# Substitutions in a minibinder against an AcrR family regulator

The target is a DNA-binding transcriptional regulator of the AcrR family from Beijerinckiaceae. The site is a mostly helical surface with a short loop, where nonpolar side chains lie among charged ones.

Target sequence: MVDTAVRKPDTYSEILEVAEHLFEQLGFQKTTVADIAHEMQMSPANIYRFFAAKGEINQAVADRLLAKVIVEIRKIARASGPASAKLRVLIFTVEKLNSQRFSSDRKLHDLLEAAYNAHWPIVAAHDEAVNKVFAQVISDGMAAGEFREGDSDLAAILVRSACIRFFHPRLVVEYAQDPEPTVDQMVDLCLAALAKQPQLAARLAGKQHIIIS

Starting binder, 75 residues: DLKAKFEAYERIKKQLERSSDVSDMELLVAALEILLDVVEDDDDDDDDDDVEELIRLLRKAIKKFKKKIKEAKRR

The two are predicted to dock like this:
Amino acid sequence: MVDTAVRKPDTYSEILEVAEHLFEQLGFQKTTVADIAHEMQMSPANIYRFFAAKGEINQAVADRLLAKVIVEIRKIARASGPASAKLRVLIFTVEKLNSQRFSSDRKLHDLLEAAYNAHWPIVAAHDEAVNKVFAQVISDGMAAGEFREGDSDLAAILVRSACIRFFHPRLVVEYAQDPEPTVDQMVDLCLAALAKQPQLAARLAGKQHIIIS
Amino acid sequence: DLKAKFEAYERIKKQLERSSDVSDMELLVAALEILLDVVEDDDDDDDDDDVEELIRLLRKAIKKFKKKIKEAKRR
């Protein structure tokens, strides 16, 4: 039994929970500090004790949404199993969290689009954290002989770059109506690129390509 | 989010249904096992019927396809 005696959320966290809820209903641009304060039965001055401006609340809510992704992918990275299976589940999970938010929580998705478009600092921090998870899984796969040896940090960047249309909030919207590539096709491409290659001579015997070692 | 996990399950299961390569099937079953591990360790303390249903579906699929892999490995 987890000792989960009810932890009182601190006021900072309560403000963000209320703000996220109102952003979901009204959109972050239409929601004011006064709206948040009213919902919490507080004065706006009381909110300003925790956040200097509405923009700080926007960034903190966006950070909370992005943190949900990090929590999920860290669980996957910690699981037992082959690195290739982990990478598949990682990519599927990030894609599904983004597509589900776009389809079901569009006003929260709009907040993340704004964060990415404006290059908010929390986006760069998030991208670094995601890359670290991907790099660790890839590094483990290299060490286990599943993936060819190489620079695991660079490999993580390349995989995430190949998947950018599924991971970047604006691109999820832009490509929502395109039937291809599917995330499955991109995962297969990434895994093929990371795998120790089958004997290159067998492949070249069929097509006669320049050999690159 | 539980809905995203249901979708991941469905996608992997569909890939398993299309696969005839034993090595691919083994990796896809491992992906289901990873997903099961994540769902079981997600201890948010709310006993949710949908979480229990996903666990049941994952276990059923893993068992089914492990049996199929074992049969495919026999000569």
């Amino acid at each position: 039994m987890v000792d989960t005696a009810v932890r009182k959320p601190d006021t900072y966290s309560e403000i963000l929970e209320v703000a996220e809820h109102l952003f979901e209903q009204l959109g972050f641009q239409k929601t004011t500090v006064a709206d948040i304060a009213h919902e919490m039965q507080m004065s706006p001055a009381n909110i300003y004790r925790f956040f200097a401006a509405k923009g700080e609340i926007n960034q903190a809510v966006a950070d909370r949404l992005l943190a949900k992704v990090i929590v999920e992918i860290r669980k996957i990275a910690r699981a037992s199993g082959p690195a290739s299976a982990k990478l598949r589940v990682l990519i599927f999970t990030v894609e599904k969290l983004n597509s589900q938010r776009f389809s079901s929580d569009r006003k929260l998705h709009d907040l993340l689009e704004a964060a990415y478009n404006a290059h908010w600092p929390i986006v760069a921090a998030h991208d670094e954290a995601v890359n670290k998870v991907f790099a660790q899984v890839i590094s483990d796969g290299m060490a286990a002989g599943e993936f060819r040896e190489g620079d695991s940090d660079l490999a993580a960047i390349l995989v995430r770059s190949a998947c950018i249309r599924f991971f970047h909030p604006r691109l999820v919207v832009e490509y929502a109506q395109d039937p291809e590539p599917t995330v499955d096709q991109m995962v297969d491409l990434c895994l093929a690129a990371l795998a120790k290659q089958p004997q290159l001579a067998a492949r070249l015997a069929g097509k006669q390509h320049i050999i690159i070692s | 989010d539980l809905k995203a996990k249901f979708e991941a399950y469905e996608r992997i299961k569909k890939q398993l249904e299309r696969s005839s390569d034993v090595s691919d099937m083994e990796l896809l079953v491992a992906a289901l096992e990873i997903l099961l591990d994540v769902v079981e360790d997600d201890d948010d303390d709310d006993d949710d019927d949908d979480v229990e249903e996903l666990i049941r579906l994952l276990r059923k699929a893993i068992k089914k396809f492990k049996k199929k892999i074992k049969e495919a490995k026999r000569r």

The binder's first helix lies against target F92, K96 and D184, while its second covers target P82, A85 and V89. All structures here are computer models, and the effects on binding are predicted from them rather than measured. Each candidate is built on the baseline, the best design so far, and compared with it.

## K5->Y/Q15->F

Would you keep the K5->Y/Q15->F candidate or drop it?

Result: Drop it; predicted binding suffers badly. In the baseline's first helix, K5 forms a salt bridge with target E72, and binder Q15 hydrogen-bonds to target R88 and D184. With both replaced by aromatics, the binder cannot be placed reliably on the target. This candidate alone cannot show which substitution is responsible.

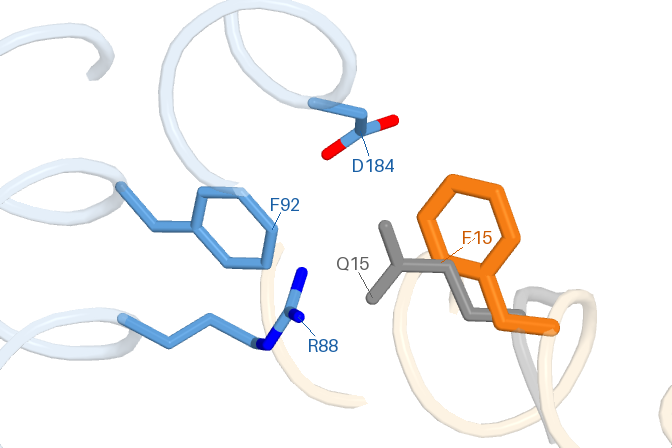
Q15->F beside target R88, F92 and D184, with the old side chain gray, the new one orange and target residues blue. These views use one predicted model apiece and draw its polar contacts as dashes; only those that persist from model to model count as bonds in the text.

## K5->Y

Predict the outcome of K5->Y alone on complex formation.

Result: Complex formation is predicted to be favored, and K5->Y enters the baseline. Tyrosine trades the salt bridge for a hydrogen bond and packing with target E72, and removes a positive charge near target K75. Binder A8, A31 and L35 also gain contact with target F92, A85 and V89, respectively. Less repulsion and closer packing plausibly explain the gain. This points to Q15->F as the damaging half of the previous pair.

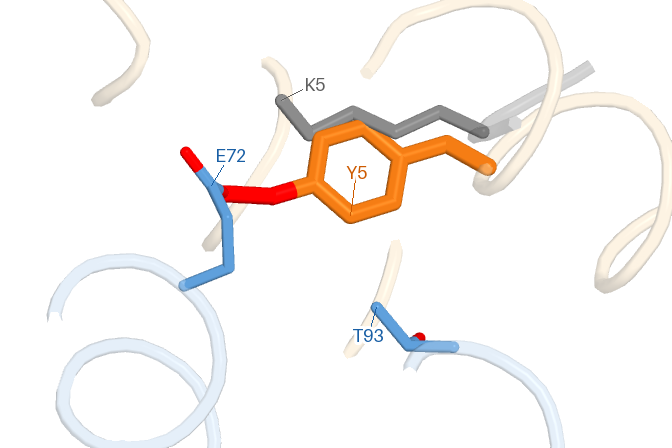
K5->Y beside target E72 and T93.

## Y5->Q/E7->M

Should you prioritize Y5->Q/E7->M when choosing which binders to make?

Result: No, deprioritize it; predicted binding falls. Glutamine keeps the hydrogen bond to target E72 but loses the ring's packing, while methionine rests against target K96 as glutamate does. Binder A8 also loses touch with target F92. A hydrogen bond alone may be insufficient at position 5, though the two effects cannot be separated.

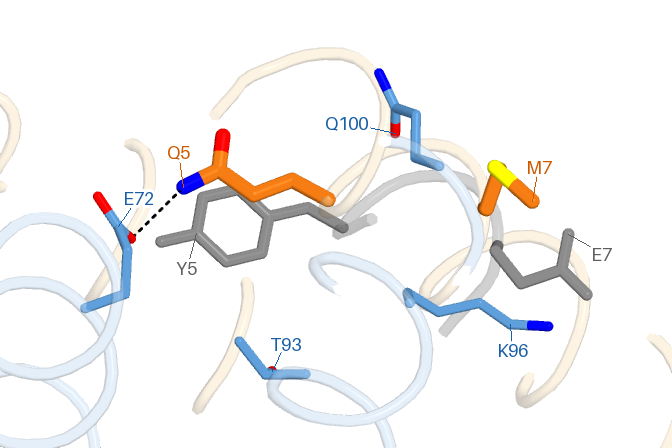
Y5->Q/E7->M with target E72, T93, K96 and Q100.

## D24->Y

How would you describe the impact of D24->Y on binding?

Result: Strongly negative, according to the prediction. Binder D24, in the second helix, has no lasting contact with the target, yet tyrosine there leaves no dependable model of the complex. The contacts do not explain this loss.

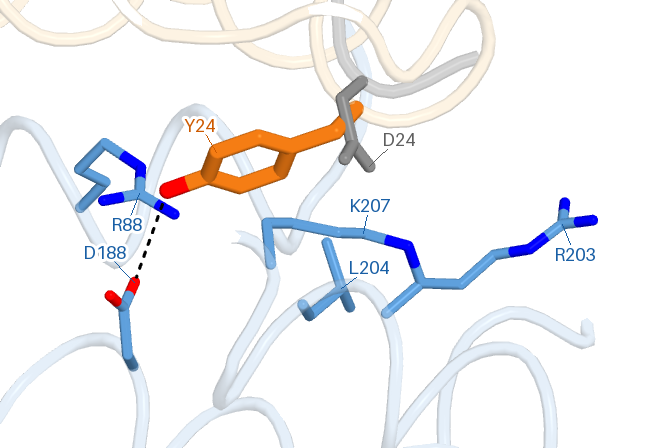
D24->Y with target R88, D188, R203, L204 and K207.

## A30->M

Does A30->M render the binder less effective at binding the target?

Result: Yes, it is predicted to be far less effective. Binder A30, in the second helix, sits against P82 in the target's loop. The methionine candidate finds no convincing placement, perhaps because a space that suits a methyl group cannot hold a long side chain.

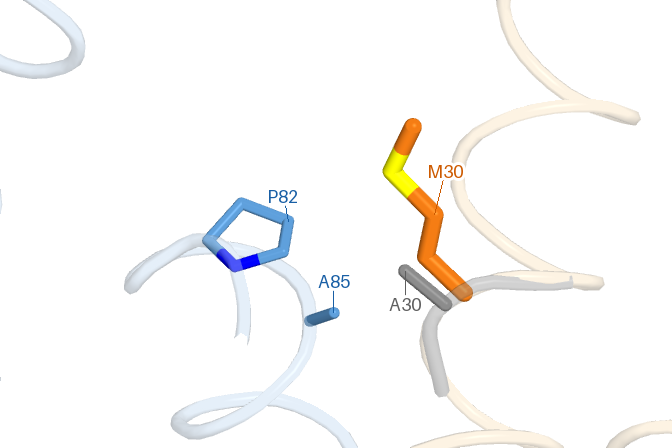
A30->M beside target P82 and A85.

## Q15->M

Would you keep the Q15->M candidate or drop it?

Result: Drop it; modelled binding suffers. Methionine gives up glutamine's hydrogen bond to target R88 and leans on target F92 instead, while binder A8 and A31 lose their packing. Together with the phenylalanine result, this suggests that a polar contact at position 15 is worth more to this baseline than added nonpolar surface.

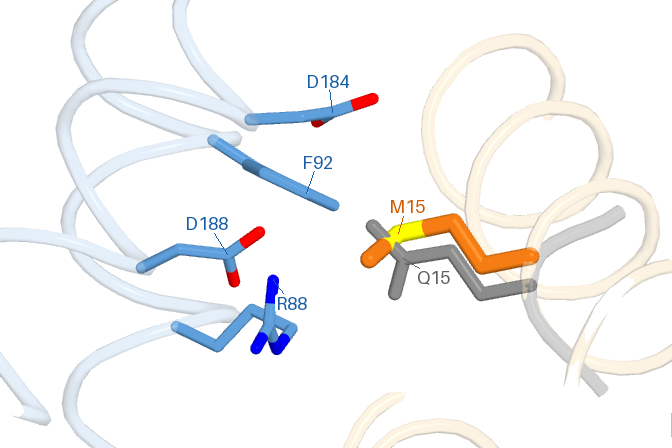
Q15->M among target R88, F92, D184 and D188.

## R11->Y

Predict the outcome of R11->Y on complex formation.

Result: Complex formation is predicted to be strongly disfavored. Binder R11, in the first helix, lies against target F92 and V183 and forms a salt bridge with target D184. Tyrosine yields no reliable bound arrangement, probably because a rigid, neutral ring cannot supply that combination of reach and charge.

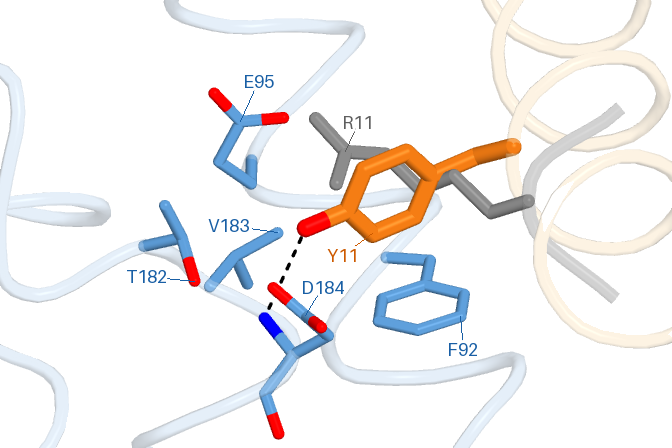
R11->Y among target F92, E95, V183 and D184.

## R11->K/D48->E

Should you prioritize R11->K/D48->E for making?

Result: No; binding is expected to fall. Lysine preserves the packing against target F92 and V183, but the salt bridge to target D184 disappears. Binder position 48 lies in a loop and makes no consistent target contact with either side chain. Suspicion falls on the lysine, though the pair does not isolate it.

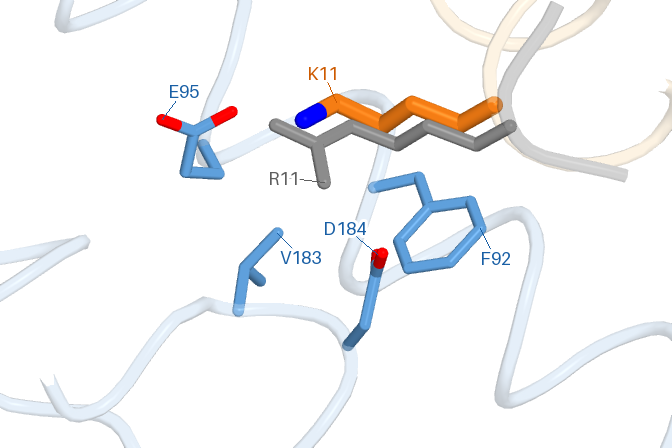
R11->K with target F92, E95, V183 and D184.

## R11->K

How would you describe the impact of R11->K alone on binding?

Result: Most likely negative, as modelled. Here lysine does bridge to target D184, so a missing salt bridge cannot explain both lysine results. Its charge also sits near target K96, and binder A8 and A31 lose their packing. Arginine's longer reach and broad, flat tip may fit this spot in a way that positive charge alone does not. The baseline keeps R11.

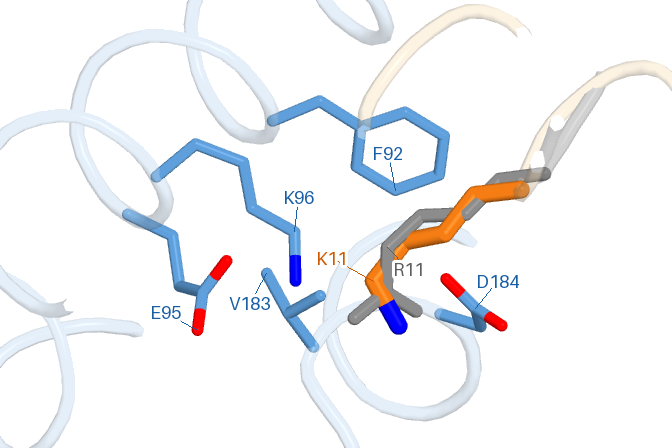
R11->K with target F92, E95, K96, V183 and D184.

## I34->V

Does I34->V render the binder less effective at binding the target?

Result: No, it is predicted to be far more effective, and I34->V joins the baseline. One carbon smaller, valine keeps this second-helix position against target A85, K86 and V89 while giving up target A79. Elsewhere, binder D1 loses an unfavorable charge encounter with target E72, hydrogen-bonds to target E72 and Q100, and touches target L97. The smaller side chain may let the whole binder settle more comfortably.

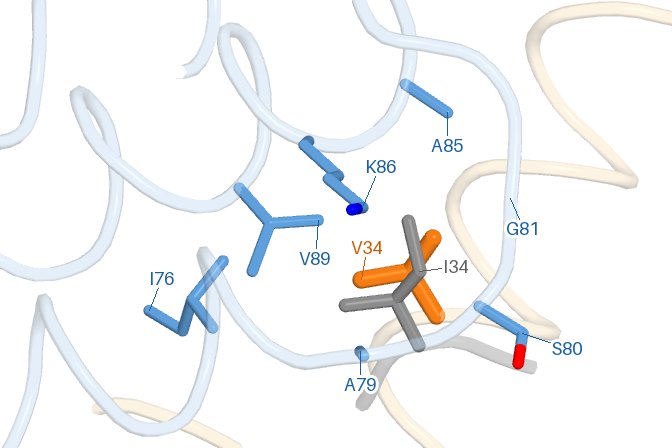
I34->V among target I76, A79, A85, K86 and V89.

## A8->S

Would you keep the A8->S candidate or drop it?

Result: Drop it; computed binding weakens. Serine at this first-helix position still touches target F92, but hydrogen bonds from binder D1 to target Q100 and from binder Q15 to target R88 are lost. A hydroxyl is probably costly to bury against an aromatic ring without a polar partner.

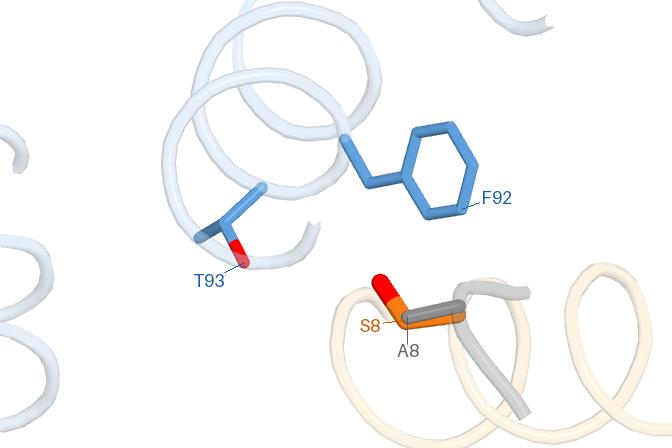
A8->S beside target F92 and T93.

## D1->S/D24->Y

Predict the outcome of D1->S/D24->Y on complex formation.

Result: Complex formation is predicted to be strongly disfavored. D1, at the binder's N terminus, contacts target E72, L97 and Q100 in the baseline, but the candidate gives no trustworthy complex for comparison. D24->Y causes a similar loss alone on an earlier baseline, making it the likelier cause. The effect of D1->S remains unknown.

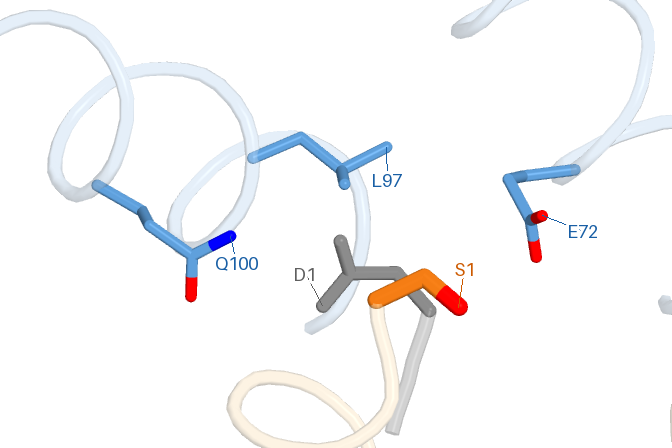
D1->S, laid onto the baseline's pose, with target E72, L97 and Q100.

## A8->V

Should you prioritize A8->V when choosing which binders to make?

Result: Yes, prioritize it; predicted binding rises, and A8->V is carried forward. Alanine reaches only target F92, whereas valine also meets target T93 and K96. Binder Q15 gains contact with F92 too, although binder R11 now sits near the like charge of K96. Set beside serine, valine suggests that this position rewards a little extra bulk, provided it is nonpolar.

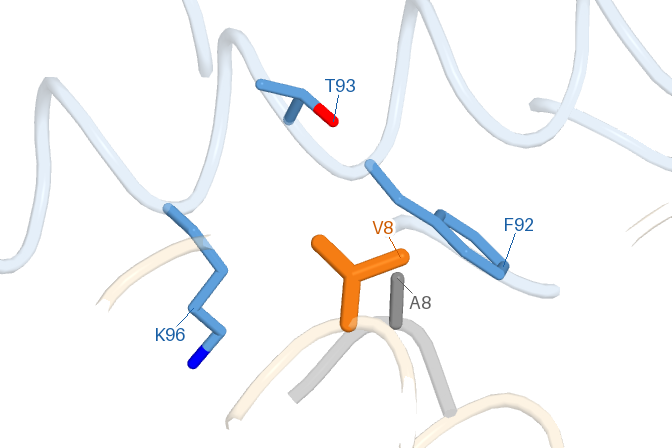
A8->V beside target F92, T93 and K96.

## D37->E

How would you describe the impact of D37->E on binding?

Result: Negligible, by the prediction, so the baseline keeps D37. Either acid at this second-helix position touches target A79 and hydrogen-bonds to the backbone of target S80. Glutamate adds further hydrogen bonding to S80, while binder D1 loses its backbone hydrogen bond with target E72. These changes may offset each other.

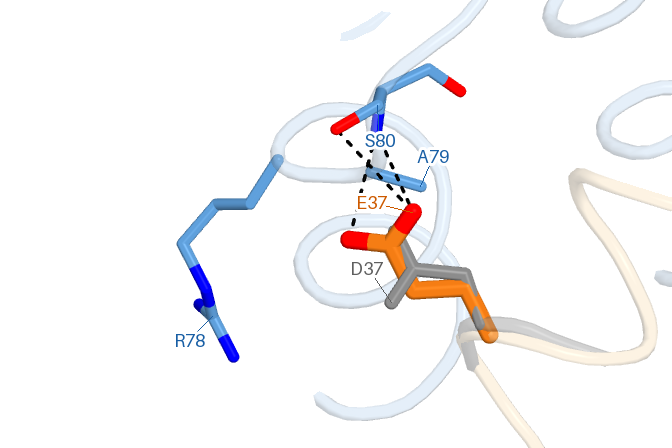
D37->E beside target R78, A79 and S80.

## L27->G/A31->S

Does L27->G/A31->S render the binder less effective at binding the target?

Result: No, it is modelled as more effective, and both substitutions enter the baseline. Before the change, these second-helix residues make packing contacts, L27 with target S84 and A85, and A31 with A85. Afterward, binder G27 makes a backbone hydrogen bond with target R88, and binder S31 hydrogen-bonds to R88 and the backbone of A85. Removing leucine may open room for these polar contacts, but neither substitution can be credited alone.

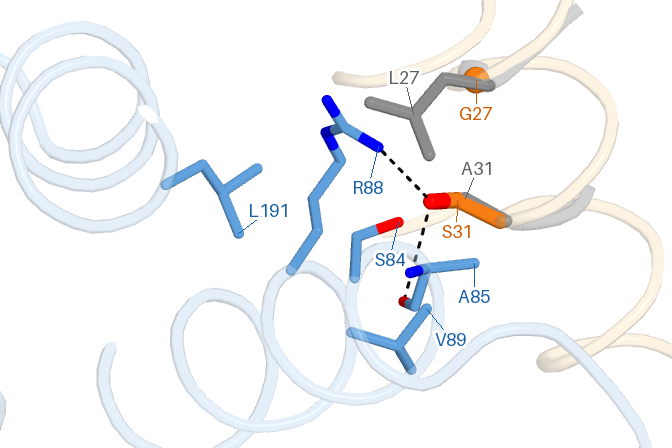
L27->G/A31->S with target S84, A85, R88, V89 and L191.

## Q15->M/D42->Y

Would you keep the Q15->M/D42->Y candidate or drop it?

Result: Either way; predicted binding hardly shifts, and the baseline stays as it is. Methionine keeps glutamine's packing against target D184 and adds target F92. In a binder loop, tyrosine replaces the salt bridge from D42 to target K75 with only a glancing contact. Binder Q15 has no hydrogen bond to target R88 in this baseline, which may make methionine less costly than before. A gain and a loss could also be cancelling.

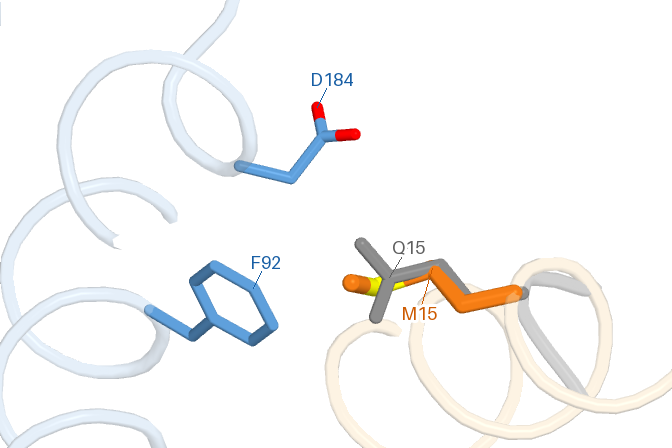
Q15->M beside target F92 and D184.

## What this target wants from a binder

The best design carries K5->Y/A8->V/L27->G/A31->S/I34->V. Its interface is modelled with confidence, and it is predicted to bind far better than the starting design.

Final sequence: DLKAYFEVYERIKKQLERSSDVSDMEGLVASLEVLLDVVEDDDDDDDDDDVEELIRLLRKAIKKFKKKIKEAKRR

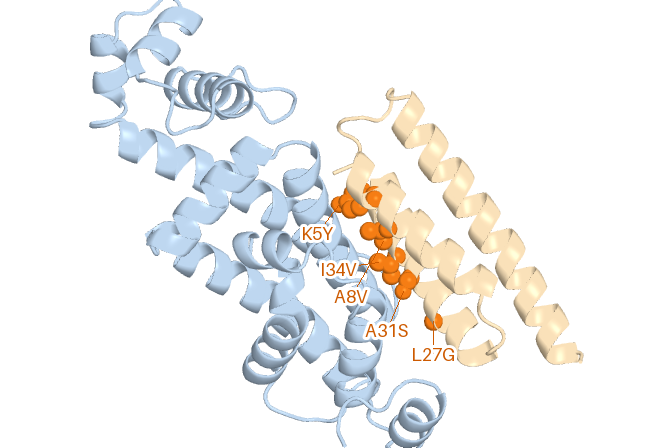
The final complex, with the target pale blue, the binder pale orange and side chains that differ from the start as orange spheres.

On the binder's first helix, the predictions favor nonpolar packing around target F92, supplied by V8, I12 and the stem of R11. Position 11 prefers arginine, which also pairs with target D184, over lysine or tyrosine. Position 5 does best with tyrosine, which offers both packing and a hydrogen bond to target E72.

On the second helix, the predictions favor compact side chains: alanine at 30 against target P82, valine at 34 against target A85, K86 and V89, and glycine at 27 together with serine at 31 to engage target R88. Either acidic residue serves at binder position 37.

They argue against a long side chain at binder position 30, a hydroxyl at 8, tyrosine at 24, and a nonpolar replacement for Q15 while it hydrogen-bonds to target R88. Fit appears to matter more than bulk, since valine improves predicted binding both by enlarging position 8 and by shrinking position 34.